# A minibinder for a Pseudonocardia DUF4145 protein

The target is a DUF4145 domain-containing protein from Pseudonocardia, and the sequence used here may be a single domain of it.

Target sequence: MNSSDRFDLAEKLLDGRRLAGVWPRCAAWMIRLAVEHEIDAVWRRRRPEVLTCTRRSQLLALGVVLDAEIQHRATALWTALSRAAHHHHYELAPTAAELRSWLREARQLCADLNETKGMS

The starting design is a helical minibinder of 67 residues: MTREEIIGAIENTKFFIKIVIEIGEEIAEKAGGNPSKSQAARIQNAADLVPQQKQVVKDLIEELKAL

Modelled complex:
């Protein structure tokens, strides 16, 4: 399943059209998986060795291979999605508005990650 | 963390540091002493990341010694 398919499924979950009753945590988890898939694709293209490193290391190094703006966006989004996917009972669940905002951000981030332009 | 897990984390972090240094050196070589604004920012990001990750290794070594 590619990231576009995961984003489409997350959008359907938020709309309640196909999987009515599925919790926002499941949507957040699907968005996170799509983002992680595209980060893996960056490293596969640039330095496959980094795939053995932690996700945090992979995020940190995006500012070295691409730019700091993409690094900060990816890190912030991944962190928000990780919290939403694993929230504790004493934390508020993400709202539908938050999830839709993260979905939009994730689509844009992944489009930017898929660009093959040399950044020098 | 177990002893093995700590040793693995140390090795993985040292490997990551090596890769960050290699990428930074590649950018510097391509720039030939006259980096673009983008190249300079990426070299600086690599230079900042290395000591941060070296501190992670030091902390893991101290954890290993405490076992």
């Amino acid at each position: 399943m590619n990231s576009s398919d995961r984003f489409d499924l997350a959008e359907k979950l938020l709309d309640g059209r196909r999987l009515a009753g599925v919790w926002p945590r499941c949507a957040a988890w699907m968005i996170r998986l799509a983002v992680e898939h595209e980060i893996d694709a960056v490293w596969r293209r640039r330095r496959p060795e980094v795939l053995t490193c932690t996700r945090r290391s992979q995020l940190l190094a995006l500012g070295v291979v691409l730019d700091a703006e993409i690094q900060h966006r990816a890190t912030a989004l991944w962190t928000a999605l990780s919290r939403a996917a694993h929230h504790h009972h004493y934390e508020l669940a993400p709202t539908a508005a938050e999830l839709r905002s993260w979905l939009r951000e994730a689509r844009q981030l992944c489009a930017d990650l898929n660009e093959t332009k040399g950044m020098s | 963390m177990t002893r093995e897990e700590i040793i693995g984390a140390i090795e993985n972090t040292k490997f990551f540091i090596k890769i960050v240094i290699e990428i930074g050196e590649e950018i510097a070589e391509k720039a030939g002493g006259n980096p673009s604004k983008s190249q300079a920012a990426r070299i600086q990001n690599a230079a900042d990341l290395v000591p941060q990750q070296k501190q992670v290794v030091k902390d893991l070594i101290e954890e290993l010694k405490a076992l």

All structures and binding effects below are computed, and none is a laboratory measurement.

The site runs from the target's Arg47 to Val65. On the binder's first helix, Phe15 lies against target Glu49 and Cys53, Phe16 against Cys53, Ser57 and Ala61, Ile19 against Glu49, and Ile23 against Arg47, Val64 and Val65. Binder Glu22 and Glu26 form salt bridges with target Arg47. On the second helix, Arg42 and Asn45 hydrogen-bond to the target backbone at Val64 and Gly63, respectively, while Ala46 meets Val64 and Leu49 meets Leu60.

Every substitution is in the binder, and each variant is built on the best design so far and compared with it.

## The two helices across the site

Phe15→Glu + Ile23→Glu + Arg42→Asn is flagged as probably far looser than the starting design. No reliable bound structure emerges, so the explanation has to come from the old contacts. Charged groups replace the nonpolar side chains that covered target Cys53, Val64 and Val65, and Glu15 could also repel target Glu49. Asparagine has much less reach than arginine. Any of these could contribute.

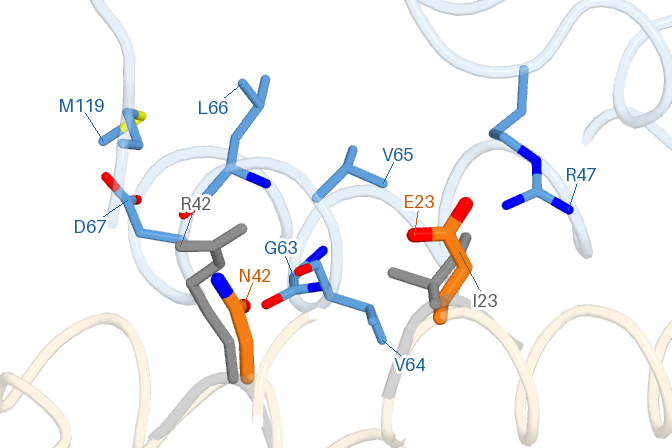
Arg42→Asn and Ile23→Glu laid onto the earlier pose near target Arg47, Val64 and Val65, with old side chains gray, new ones orange and target residues blue. Dashes in these pictures mark polar contacts in a single prediction; a bond that most other predictions lack is treated as absent in the text.

Carrying Ser38→Glu, the binder is expected to attach less firmly. Ser38, on the second helix, has no consistent contact with the target, yet the variant cannot be placed with confidence. The contacts do not explain this loss.

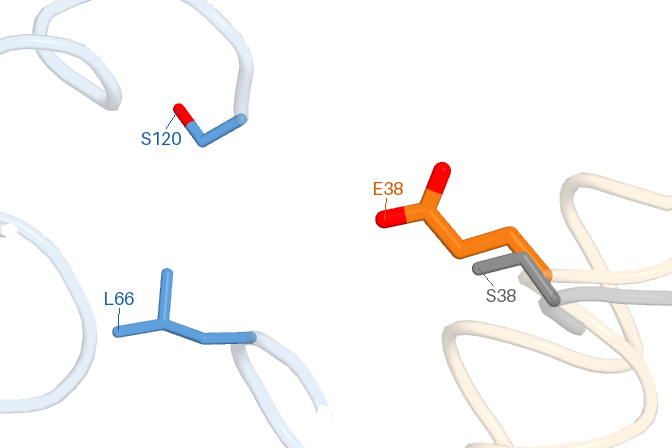
Ser38→Glu with target Leu66 and Ser120.

With Glu22→Ser + Arg42→Trp + Asn45→Ser, the binder is predicted to bind much worse, and its position on the target is uncertain. Ser22 cannot form a salt bridge with target Arg47. Rigid tryptophan and short serine may also miss the backbone at target Val64 and Gly63, but the three effects cannot be separated.

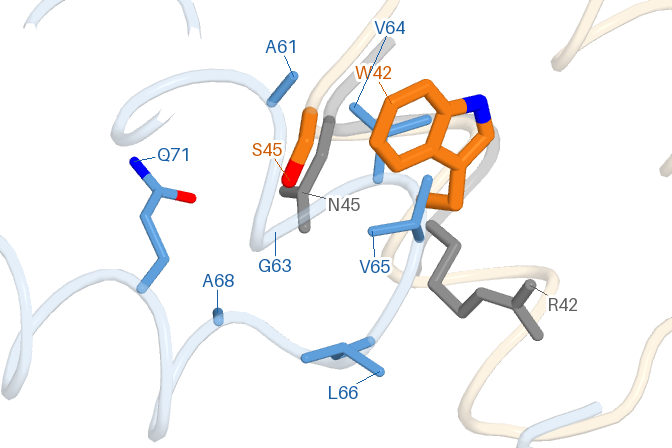
Arg42→Trp and Asn45→Ser laid onto the earlier pose near target Gly63, Val64 and Val65.

When Phe16→Met + Arg42→His + Gln53→Lys is introduced, predicted binding declines sharply. The model finds no convincing arrangement. Methionine lacks the flat ring that spanned target Cys53, Ser57 and Ala61, and histidine is shorter than arginine and usually uncharged. Binder Gln53 only grazed target Ser57 and Leu60, so it had little contact to lose.

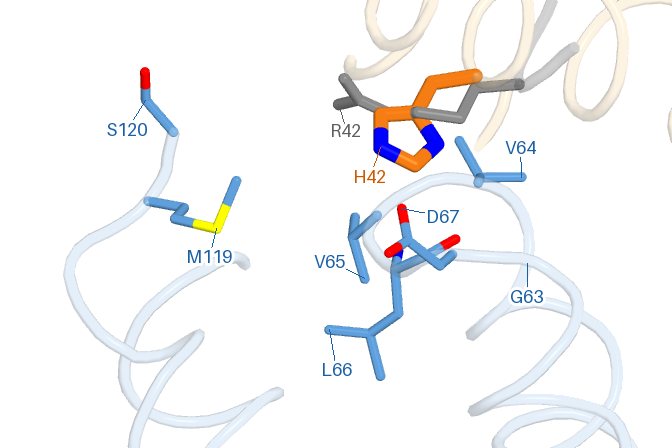
Arg42→His beside target Gly63, Val64, Val65 and Leu66.

For Phe15→Arg + Ile19→Arg + Lys30→Gln, the computed verdict is severe impairment. Arginines near target Glu49 might seem complementary, but no dependable complex forms. Phe15 and Ile19 offered that residue nonpolar packing, which charge may not replace, and target Arg47 is close enough that repulsion is possible. Binder Lys30 had only brushed target Ser120.

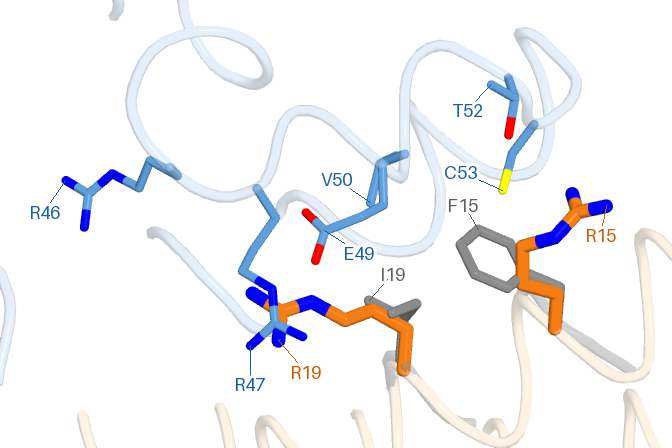
Phe15→Arg and Ile19→Arg laid onto the earlier pose near target Arg47, Glu49 and Cys53.

Grafting Ile23→Arg + Gln39→Arg + Leu49→Arg onto the binder greatly loosens its predicted grip. The binding mode is unresolved. Ile23 and Leu49 covered target Val64, Val65 and Leu60, where burying a charge should be costly, and Arg23 would also face target Arg47. Binder Gln39 had no lasting contact.

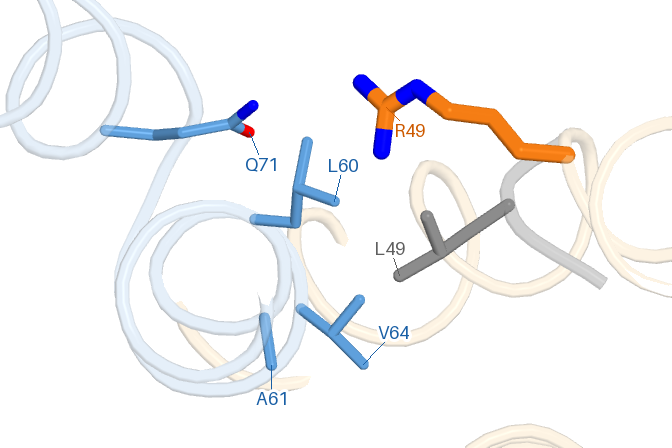
Leu49→Arg laid onto the earlier pose near target Leu60, Ala61 and Val64.

## The second helix and its surroundings

Arg42→Tyr is flagged as probably far looser than the best design so far, which is still the starting one. This substitution alone leaves the model unable to settle on a complex. Arginine both rested on target Val64 and hydrogen-bonded to its backbone. Tyrosine can donate a hydrogen bond too, but its stiff ring may not deliver it to the same place.

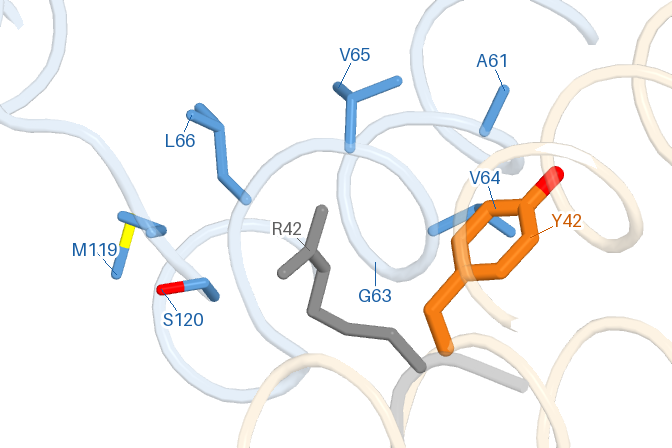
Arg42→Tyr laid onto the earlier pose near target Val64, Val65 and Leu66.

Carrying Gln52→Leu, the binder is expected to attach more firmly. Neither side chain at this second-helix position touches the target consistently, though binder Arg42 gains packing against target Val65. Leucine favors helices and might steady this one, but the contacts give no direct explanation. Leu52 is carried forward.

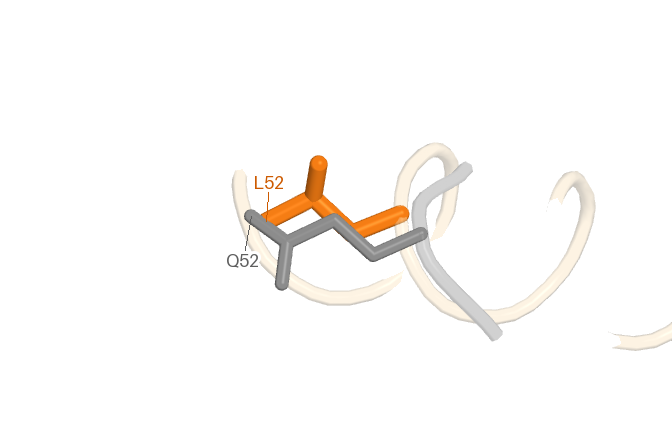
Gln52→Leu, with no target residue close enough to be drawn.

With Arg42→Ser, the binder is predicted to bind much worse than the best design so far. In that design, Arg42 lies along target Val64, Val65 and Leu66 and hydrogen-bonds to the backbone of Ser120. Serine is probably too short for either role, and the variant has no trustworthy placement.

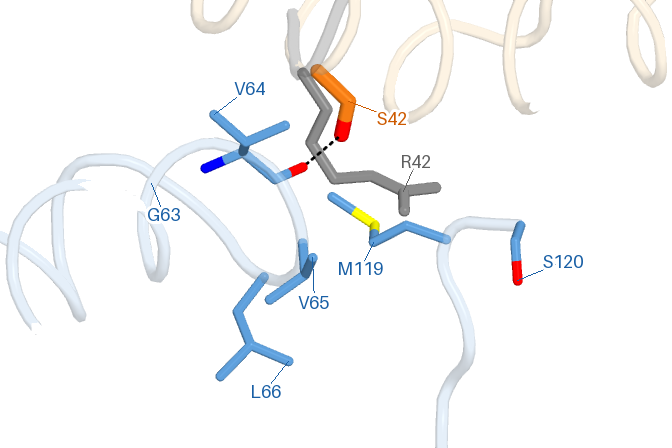
Arg42→Ser beside target Val64, Val65, Leu66 and Ser120.

## From target Trp43 to Ser57

When Ile23→Met is introduced, predicted binding improves. Methionine keeps the contacts with target Arg47 and Val64 and exchanges Val65 for Trp43. Binder Ile27 now packs against target Val64, while Arg42 gives up its packing on Val65 and hydrogen-bonds to the Val64 backbone. A longer, unbranched side chain plausibly reaches the tryptophan while keeping the patch nonpolar. Met23 is kept.

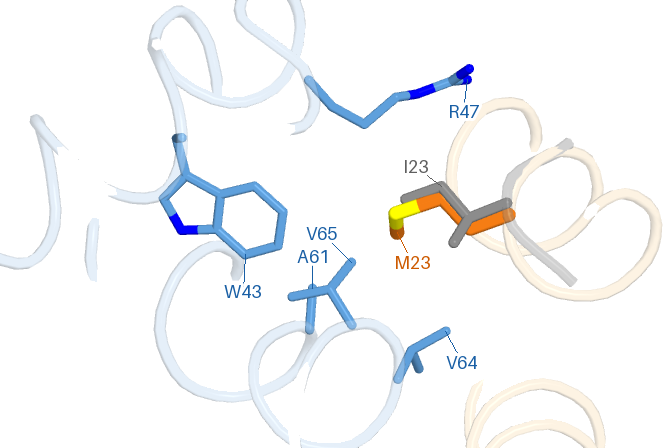
Ile23→Met among target Trp43, Arg47, Val64 and Val65.

For Thr13→Asp + Ala47→Lys + Gln53→Lys, the computed verdict is improvement. Binder Lys53 hydrogen-bonds to target Ser57, which glutamine only skimmed. Asp13 makes a faint new contact with the same serine, and binder position 47 still has no steady partner. Binder Asn12 also gains a hydrogen bond to the backbone of target Thr52. The added polar contacts may account for the gain, though no single substitution can be credited. All three are carried forward.

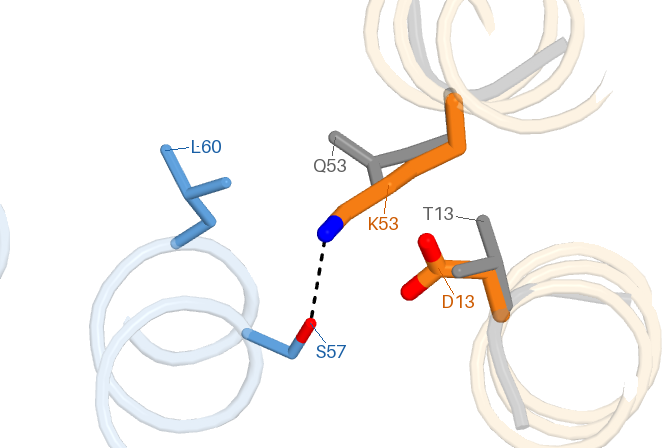
Gln53→Lys and Thr13→Asp with target Ser57 and Leu60.

Grafting Phe15→Tyr + Ile19→Phe + Glu22→Asp onto the best design so far greatly loosens its predicted grip. Tyr15 retains target Glu49 but loses Cys53. Phe19 leaves Glu49 for target Arg47, Val50 and Val65, and the shorter Asp22 makes no salt bridge with Arg47. Binder Met23, Arg42 and Asn45 also lose packing on target Arg47, Leu66 and Gly63, respectively. Changes that look conservative seem together to shift the fit of both helices.

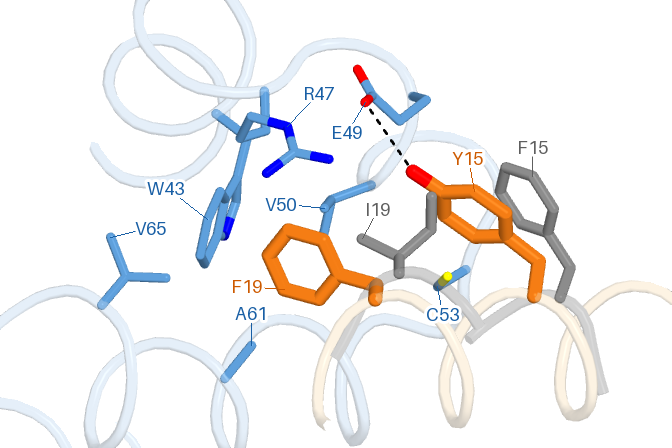
Ile19→Phe and Phe15→Tyr near target Arg47, Glu49, Val50, Cys53 and Val65.

## The target's Leu60 to Leu66 stretch and the periphery

Arg42→Leu is flagged as probably far looser than the best design so far. Leucine still touches target Val64 but lacks arginine's packing on Leu66 and its hydrogen bond, at this point made to the Val65 backbone. Binder Ile27 loses Val64 as well. Together with the tyrosine and serine results, this suggests that the position needs a long, flexible side chain ending in a hydrogen-bond donor.

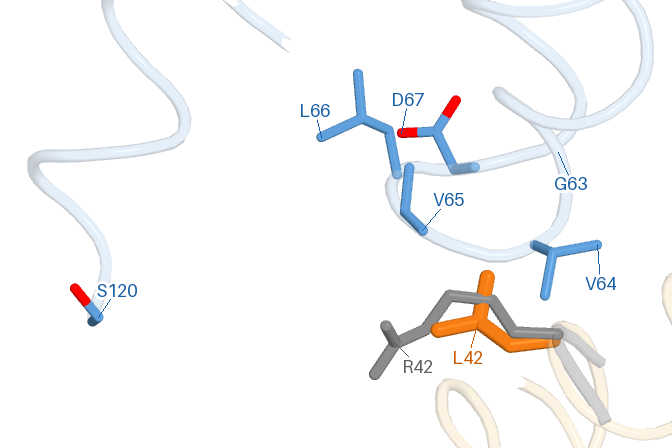
Arg42→Leu beside target Val64, Val65 and Leu66.

Carrying Glu22→Asp + Leu49→Phe + Lys53→Arg, the binder is expected to attach far less firmly. Each substitution preserves its chemical class, yet the complex is poorly defined. Asp22 may again fall short of target Arg47, Phe49 may crowd target Leu60, and Arg53 may not reproduce lysine's bond to target Ser57.

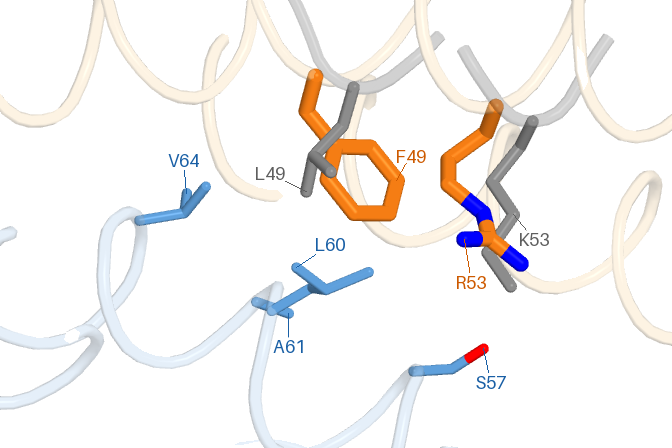
Leu49→Phe and Lys53→Arg near target Ser57, Leu60 and Val64.

With Glu29→Arg, the binder is predicted to bind about as well as the best design so far. Neither side chain at this first-helix position has a steady target contact, which probably explains why reversing the charge matters so little. Glu29 stays.

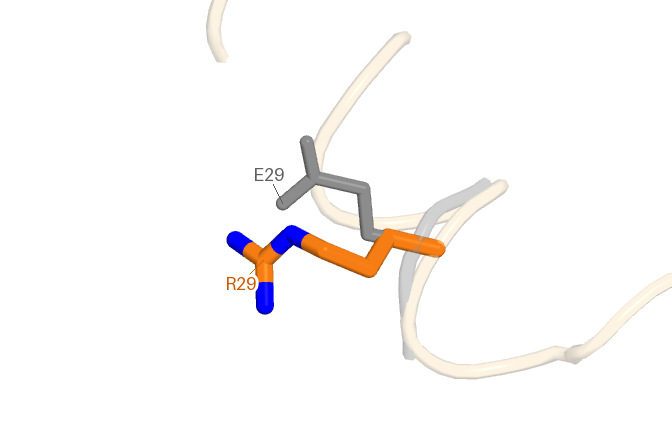
Glu29→Arg, with no target residue near enough to appear.

When Glu22→Leu + Ala46→Arg + Leu49→Val is introduced, predicted binding falls steeply, and no clear docking remains. Leu22 cannot pair with the charge of target Arg47. Arginine may not fit where little Ala46 sat against target Val64, and valine offers less reach toward target Leu60. Their individual shares are unknown.

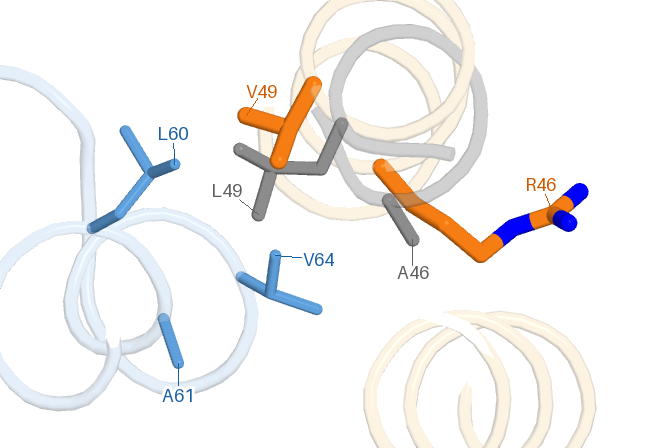
Leu49→Val and Ala46→Arg near target Leu60, Ala61 and Val64.

## Around target Arg47 and Ser57

For Glu26→Asp, the computed verdict is essentially no change. The shorter acid still forms the salt bridge with target Arg47, unlike the Asp22 seen earlier. Position 26 therefore seems to have some slack in length. With no gain, Glu26 is retained.

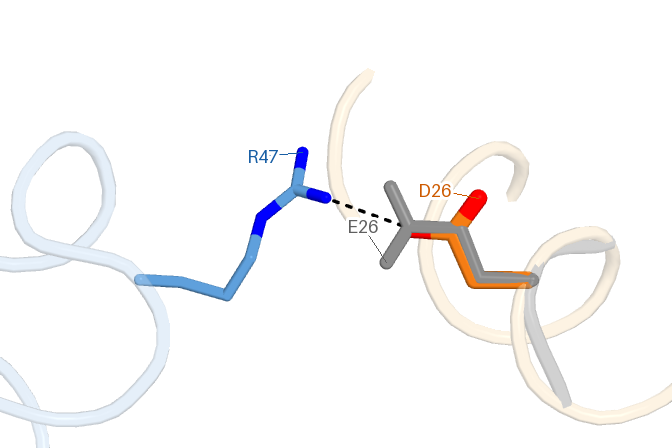
Glu26→Asp with target Arg47.

Grafting Phe16→Tyr + Met23→Glu + Glu26→Asp onto the best design so far greatly weakens its predicted hold, leaving no credible bound structure. Asp26 is tolerated alone, so the other two substitutions are the likelier causes. Tyr16 adds a hydroxyl where the ring fitted against target Cys53, Ser57 and Ala61. Glu23 puts a charge by target Trp43 and Val64, which nearby Arg47 may not offset.

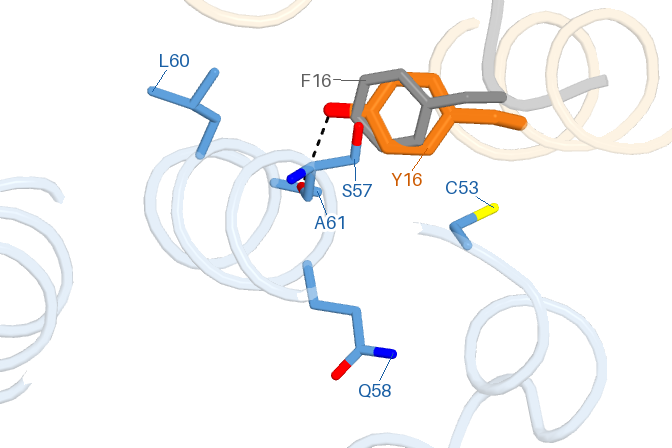
Phe16→Tyr among target Cys53, Ser57, Leu60 and Ala61.

Lys53→Met is flagged as probably looser than the best design so far. Methionine is similar in length but has no amino group, so the hydrogen bond to target Ser57 disappears and only a glancing contact with Leu60 remains. This supports a contribution from lysine's polar tip, and Lys53 stays.

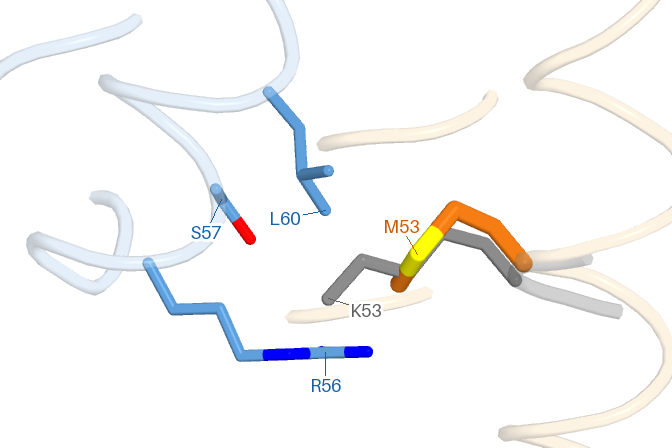
Lys53→Met near target Arg56, Ser57 and Leu60.

## What the target asks of a binder

The best design overall carries Thr13→Asp + Ile23→Met + Ala47→Lys + Gln52→Leu + Gln53→Lys. It is predicted to bind far better than the starting design, and its interface is modelled with confidence.

Final sequence: MTREEIIGAIENDKFFIKIVIEMGEEIAEKAGGNPSKSQAARIQNAKDLVPLKKQVVKDLIEELKAL

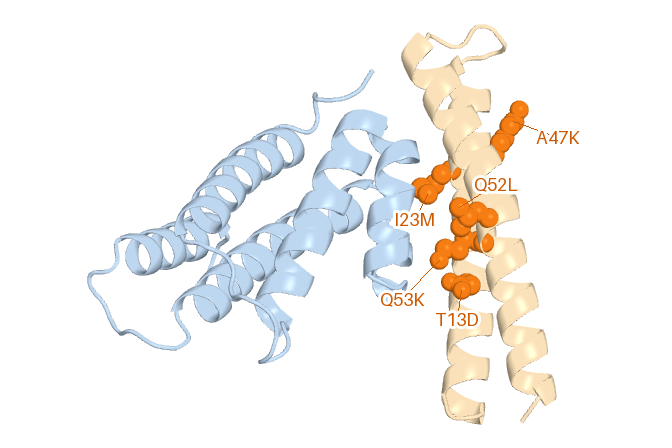
The final complex, with the target pale blue, the binder pale orange and the side chains that differ from the start as orange spheres.

The predictions favor nonpolar cover across the site: binder Phe15 and Phe16 around target Cys53, Ile19 against Glu49, Met23 reaching Trp43, Ile27 and a small Ala46 on Val64, and Leu49 on Leu60. Of these, only Met23 is supported by a lone substitution. The others rest on contacts or combined variants.

Among polar contacts, the clearest preference is for binder Arg42, which lies along target Val64 and Leu66 and bonds to the nearby backbone. Binder Lys53 is favored as a donor to target Ser57, while Asn12 and Asn45 engage the backbone at target Thr52 and Gly63. Target Arg47 is met by acids, apparently a full-length glutamate at binder position 22 and either acid at 26. Away from the contacts, binder Leu52 is favored and Glu38 disfavored, for reasons that remain unclear.

The predictions argue against replacing binder Arg42 or Lys53. Less directly, they also disfavor shortening or neutralizing Glu22, putting charges at the binder's nonpolar contact positions, and adding bulk where its helices already sit close to the target.